Mutations in a nanobody designed against Cas2

The target is the CRISPR-associated endonuclease Cas2 from Achromobacter.

Target sequence: MAHYFIAYDLTNASQERYQELEDLIESLGTSVHLQYSVFYLRSNMELKALRDTIGTKINKNEKLMVIDAKNCIGKGHGNDWDTLLAVWKRP

Starting nanobody, numbered sequentially rather than by an antibody scheme: QVQLQESGGGLVQAGGSLRLSCVASGRTFGLKAMVWFRQAPGKERKFVAAIFKGRTFYAESVKGRFTISRDNAKNTVHLQMNSLKPEDTAVYYCHSIDKEIDVFYWGKGTQVTVSS

The two are predicted to dock like this:
């Protein structure tokens, strides 16, 4: 199991496009929606596979980054950070 | 416990069609997303299609040719594969997550071979 952070920029996207992308990310593992365009994702998928999969919903001029993280520190997320830590510590 | 069992693989000529099925059994209540992956010999496992919350998602390489669907009453997901190409040759795996207990399930896979 690995810990991922997923960050993206969509351009002039509808609310429906944002919801589709969020649902796709949620389908790939246990996730926490941390910021408008940032997710934590715990998954057994490999880094490249995650980038390719999520990338199916990222258009030519848009951006996607998938980070395989060994540690993380945040500020300002409140209960969402507690949820992230609880998922992170799972065996 | 959940078991995922794939079926419907086989040998087919290029341009042909196959329909894969994945049946989930056991404690299936918590399963929300159903995902197909495939793995060609010597290559990484790659995403093919997913169904989650009534939405479908496809890898670019299969978009327009493959259709994922779900029969919740039978705990079954299907992958209709049309216009098959030799590069679709792989072992196809069914995958799901029980998010309530954070457990990931994989089927044993079904071989699809597309001859030119």
């Amino acid at each position: 199991m690995a810990h991922y952070f997923i960050a993206y920029d969509l351009t002039n996207a509808s609310q429906e496009r944002y919801q589709e992308l969020e649902d796709l990310i949620e389908s790939l593992g246990t996730s926490v929606h941390l910021q408008y365009s940032v997710f934590y994702l715990r998954s057994n998928m490999e880094l490249k596979a995650l980038r390719d999969t999520i990338g199916t919903k990222i258009n030519k001029n848009e951006k996607l980054m998938v980070i395989d993280a060994k540690n993380c520190i945040g500020k300002g997320h409140g209960n969402d950070w507690d949820t992230l830590l609880a998922v992170w510590k799972r065996p | 416990q959940v078991q995922l069992q794939e079926s419907g693989g086989g040998l087919v000529q290029a341009g042909g069609s196959l329909r894969l099925s994945c049946v989930a059994s056991g404690r299936t209540f918590g399963l929300k997303a159903m995902v197909w992956f495939r793995q060609a010999p010597g290559k990484e496992r790659k995403f093919v299609a997913a169904i989650f919350k009534g939405r479908t998602f496809y890898a670019e390489s299969v978009k327009g040719r493959f259709t994922i669907s779900r029969d919740n009453a039978k705990n079954t997901v299907h992958l209709q594969m049309n216009s098959l190409k030799p590069e679709d040759t792989a072992v196809y795996y069914c995958h799901s997550i029980d998010k309530e207990i954070d457990v990931f399930y994989w089927g044993k896979g079904t071989q699809v071979t597309v001859s030119s």

Every complex described here is a computed model, and every binding outcome is a prediction rather than a measurement.

The first variant carries R55→H in the binder's CDR2. The starting design has no reliable placement on Cas2, so its residues have no assignable partners. The variant is predicted to lose affinity. It too lacks a clear placement, leaving the cost of a shorter, mostly uncharged side chain unexplained.

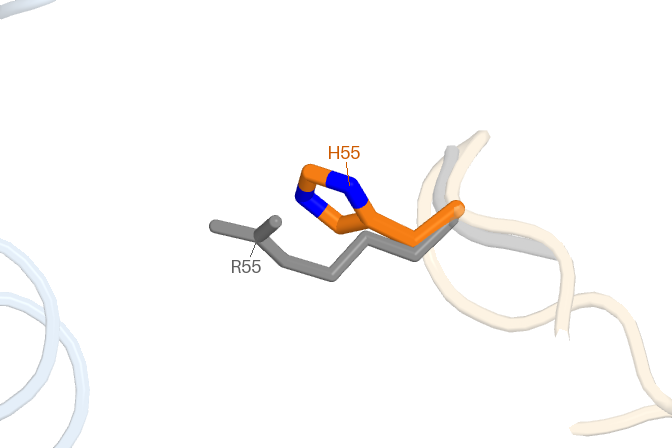
R55→H, with the old binder laid onto the new pose, the old side chain gray and the new orange; target residues, otherwise blue, are too distant to appear. Here and below, any dashes link polar atoms that lie close in one sampled model; the text follows the consensus of the predictions, so the two can differ.

Again from the starting sequence, D102→T and F104→N remove a charge and an aromatic ring from CDR3. The predicted effect is reduced binding. No dependable pose emerges, and the two effects cannot be separated.

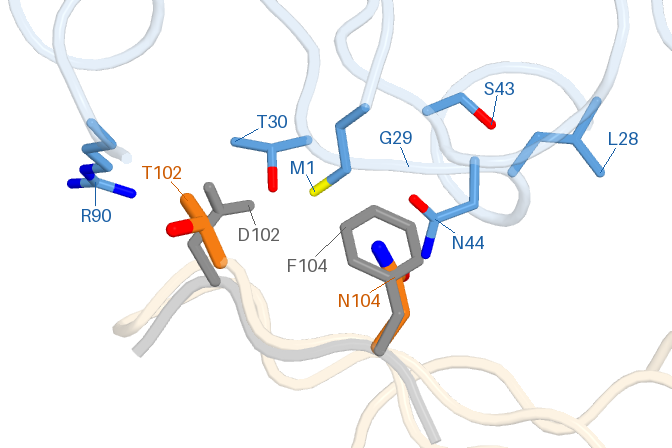
D102→T and F104→N near target M1, T30, N44 and R90.

F52→L makes a CDR2 aromatic residue aliphatic, while D102→R reverses a CDR3 charge. In the model, the pair likely makes a looser binder than the parent sequence. Its position remains uncertain, so contacts offer no explanation.

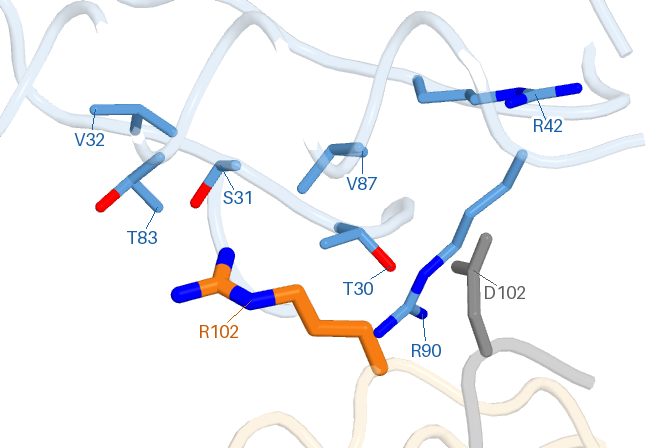
D102→R near target T30, R42, V87 and R90.

R55→P, D102→G and F104→W constrain the CDR2 backbone, free that of CDR3 and enlarge a ring. This variant is expected to lose affinity. With its pose unresolved, no single mutation can be blamed.

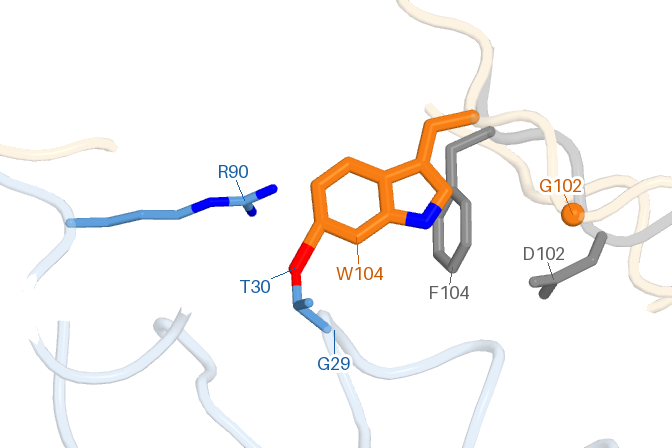
F104→W and D102→G near target G29, T30 and R90, with the old binder laid onto the new pose.

F57→W in CDR2 and F104→Y in CDR3 keep both positions aromatic. The prediction is essentially unchanged binding, and neither is retained. Contacts can nevertheless be read: W57 lies against target E20, D23, L24 and K57, while Y104 meets target M1 and hydrogen-bonds to the backbone of target R42.

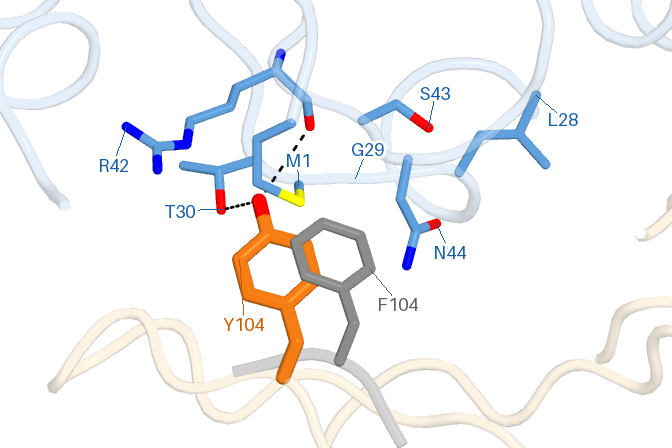
F104→Y near target M1, R42, S43 and N44.

H95→S shortens a side chain at the base of CDR3. The modeled binder is neither tighter nor looser than the parent sequence, so histidine stays. The serine makes no persistent contact with Cas2.

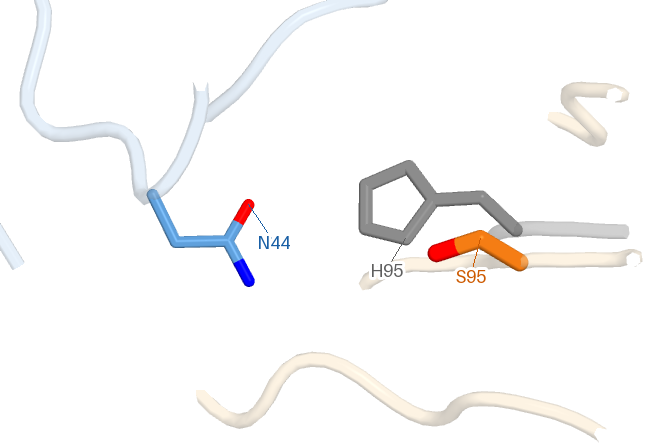
H95→S near target N44.

A50→S adds a hydroxyl in CDR2. The variant is predicted to keep the affinity of the parent sequence and is set aside. Its placement is too uncertain to show whether the hydroxyl finds a partner.

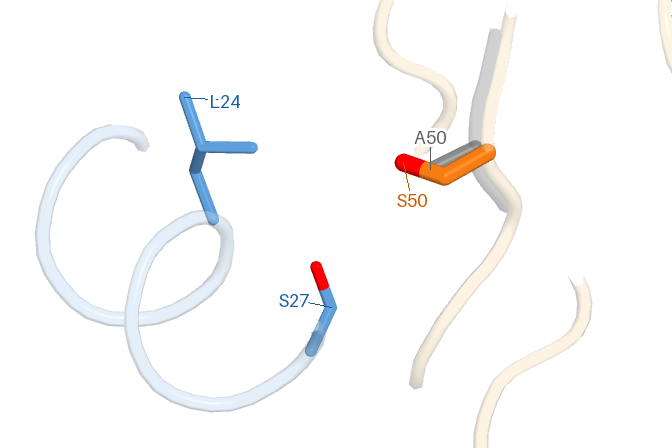
A50→S near target L24 and S27.

F52→R and I97→Q replace hydrophobic residues in CDR2 and CDR3 with a charged and a polar one. The prediction is weaker binding. Loss of nonpolar surface may contribute, but there is no trustworthy pose to confirm it.

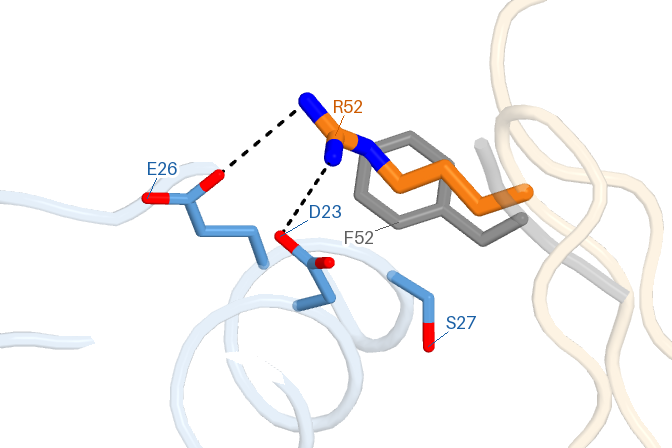
F52→R near target D23, E26 and S27.

F52→Y adds a hydroxyl to the CDR2 ring, and F104→D replaces a CDR3 ring with a carboxylate. Together they make a binder predicted to be tighter, which becomes the parent sequence. The pose is now defined: Y52 rests on D23, E26 and S27 of a target helix and hydrogen-bonds to E26, while D104 hydrogen-bonds to N44 in a target loop. Both plausibly suit their polar surroundings, although neither mutation is tested alone.

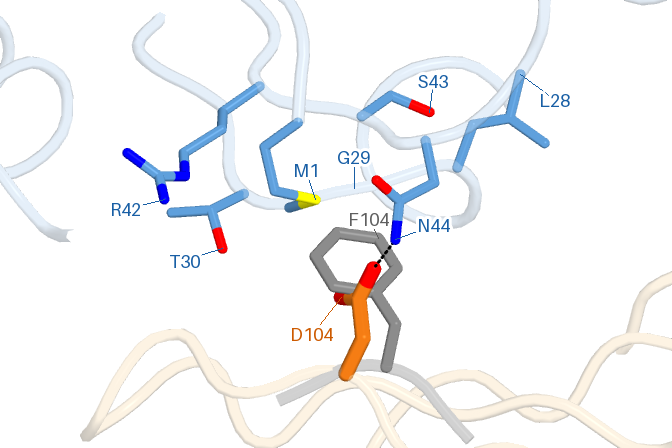
F104→D near target M1, R42, S43 and N44.

R55→I and F57→I alter two CDR2 residues facing that helix. R55 forms salt bridges with target E16 and D23 and lies along Q19, E20 and D23; F57 covers target E20, D23, L24 and K57. The variant is predicted to lose a great deal of affinity, and its pose becomes uncertain. Isoleucine cannot pair with the acidic side chains, a likely cost, though the two mutations are confounded.

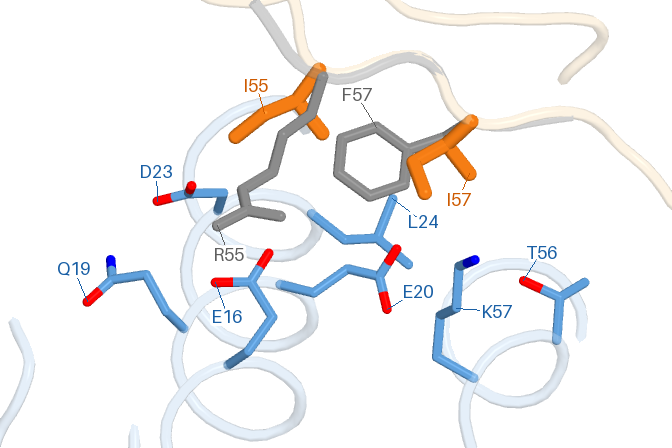
F57→I and R55→I near target E16, E20, D23 and L24, with the variant laid onto the earlier design's pose.

V35→T changes a CDR1 residue that grazes target S27, and Y52→F removes the hydroxyl bonded to target E26. The predicted effect on binding is negligible, and the parent sequence stands. T35 has no lasting contact, while F52 keeps the ring's packing without the hydrogen bond. Binder K99 replaces I97 against target G29. The hydroxyl therefore seems dispensable here.

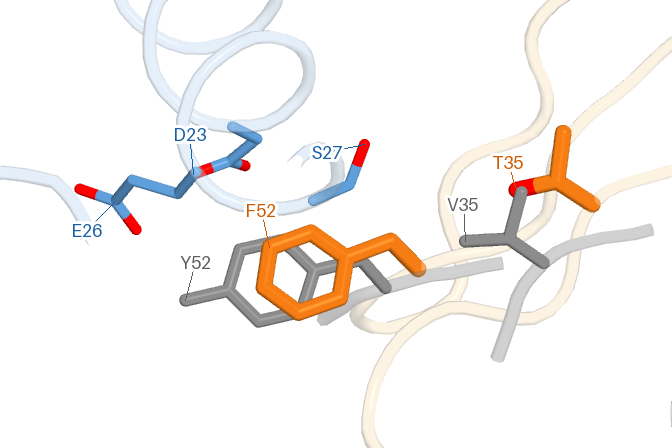
Y52→F and V35→T near target D23, E26 and S27.

R55→H, I97→M and D104→S change residues that respectively bridge to target E16 and D23, rest on target L28 and G29, and hydrogen-bond to target N44. The computed result is a much looser binder, with no settled pose. Lost salt bridges are a plausible cause, consistent with the earlier result for R55→H alone, but the CDR3 mutations may contribute.

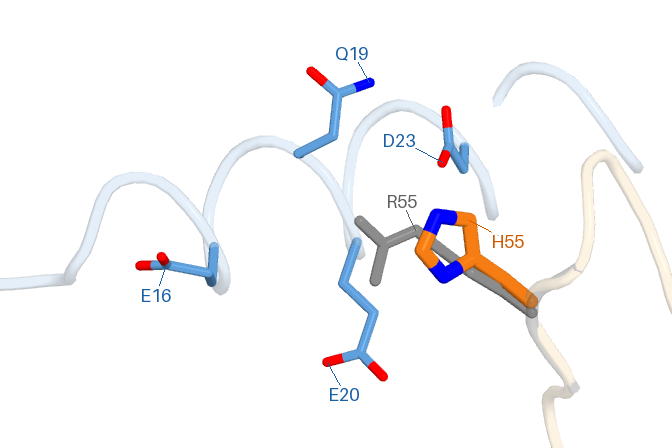
R55→H near target E16, Q19, E20 and D23.

Y52→F is next combined with K53→N and I101→V. Y52 hydrogen-bonds to target E26, K53 forms salt bridges with target D23 and E26, and I101 brushes target R90. The variant is expected to keep about the same affinity and is not adopted. F52 preserves the packing, N53 touches and hydrogen-bonds to target D23, and the V101 backbone bonds to target R90. Binder D102 trades its links to target T30 and R42 for a backbone bond to R90, binder D104 releases target N44, and binder E44 meets target E46. These gains and losses may roughly cancel.

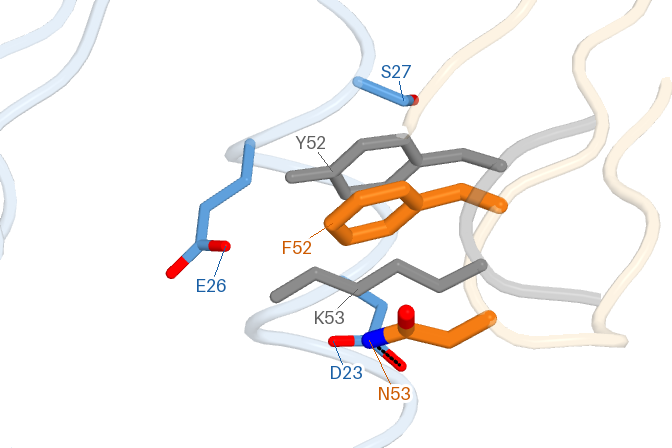
Y52→F and K53→N near target D23, E26 and S27.

D102→A removes a CDR3 carboxylate that hydrogen-bonds to target T30, forms salt bridges with target R42 and R90, and lies against R90. The prediction is enhanced binding, and this variant becomes the parent sequence. The backbones of A102 and I101 now hydrogen-bond to target R90, and framework W106 and E44 meet target N44 and E46, respectively. Binder F57 loses contact with target K57, and D104 loses its bond to target N44. Alanine may let the loop settle against Cas2 without the cost of stripping water from a charge. Charge removal is no guarantee, since threonine and glycine appeared here in poorer variants, albeit with other mutations and an earlier parent.

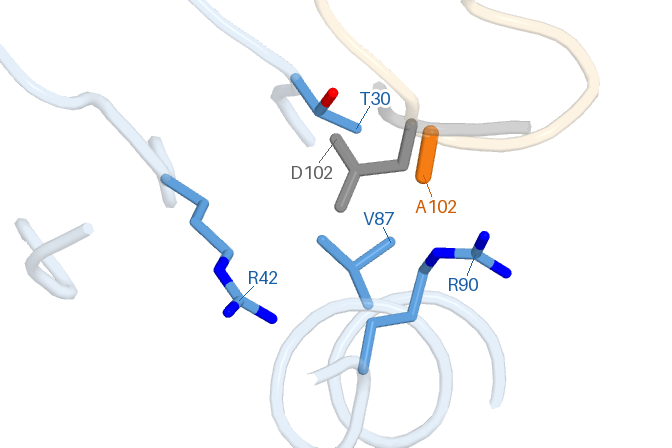
D102→A near target T30, R42, V87 and R90.

A33→I enlarges a CDR1 residue seated on target S27. It comes with K99→H and V103→Q in CDR3, where the lysine lightly touches target E26 and S31 and the valine skims target R90. In the model, these likely make a far looser binder, and the pose is no longer reliable. Crowding at position 33 is one possible cause, though it is not isolated.

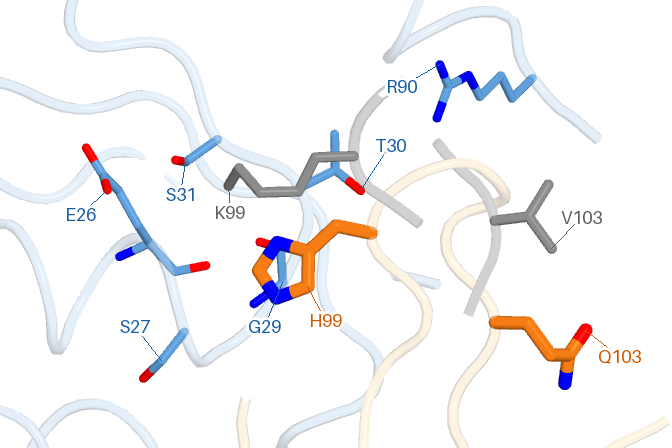
K99→H and V103→Q near target E26, G29, S31 and R90.

A33→K, Y52→M and I97→L cluster around the end of the target helix, where A33 meets target S27, Y52 covers target D23, E26 and S27, and I97 touches target G29. The variant is predicted to lose much affinity. No new contacts can be assigned, but a long side chain at 33 or the missing ring at 52 could spoil a close fit.

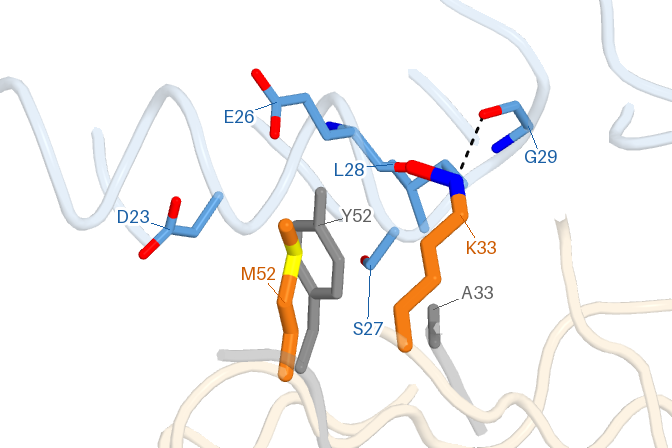
Y52→M and A33→K near target D23, E26, S27 and G29.

F57→I, I97→T and I101→L change a ring lying on target E20, D23 and L24, a side chain touching target G29, and a residue whose backbone bonds to target R90. The prediction is greatly enhanced binding, and all three are retained. I57 and T97 keep their predecessors' partners, while L101 only grazes target R90. Elsewhere, framework E44 leaves the like-charged target E46 for a salt bridge with target K48, framework F47 shifts from target L28 to L24, and the backbone of binder Y58 bonds to target K57. The benefit may come from a reseating of the nanobody, with no single mutation shown to be responsible. The tolerance of I57 here also points to R55→I as the likelier liability in their earlier pairing.

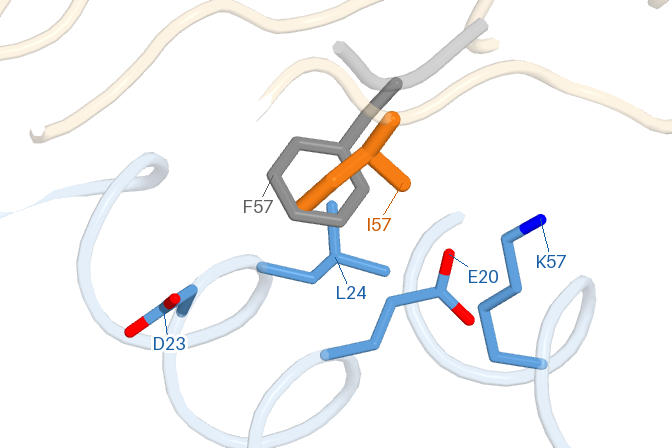
F57→I near target E20, D23, L24 and K57.

This variant is the best overall, with a confidently modeled interface and predicted binding far better than at the start. It carries F52→Y, F57→I, I97→T, I101→L, D102→A and F104→D.

Final sequence: QVQLQESGGGLVQAGGSLRLSCVASGRTFGLKAMVWFRQAPGKERKFVAAIYKGRTIYAESVKGRFTISRDNAKNTVHLQMNSLKPEDTAVYYCHSTDKELAVDYWGKGTQVTVSS

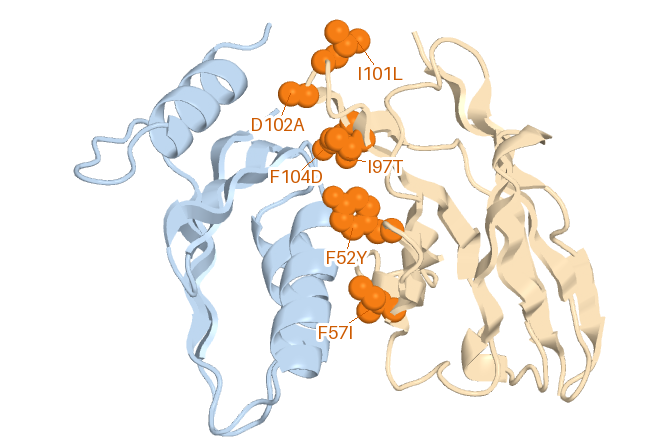
The final complex, with Cas2 pale blue, the nanobody pale orange and side chains that differ from the start as orange spheres.

The predictions favor a binder that meets the acidic target helix, from E16 to S27, with positive charge and close packing. Binder R55 has the strongest support, since every variant replacing it fares worse. K53 adds salt bridges, although asparagine appears tolerated. Position 52 suits an aromatic ring, with or without a hydroxyl, and position 57 suits a hydrophobic side chain against target L24.

Along the target's T30, R42 to N44 and R90, the predictions favor a small alanine at binder 102 and accommodate polar neighbors. In the final model, D104 hydrogen-bonds to target S43 and N44, with binder H95 and W106 also engaging N44. The framework contributes too: F37 and F47 cover target M45 and L24, while E44 and E60 pair with target K48 and K57. The changes to avoid are loss of R55, a return to aspartate at 102 despite its salt bridges and, on the weaker evidence of combined mutations, bulk at 33 or a nonaromatic residue at 52.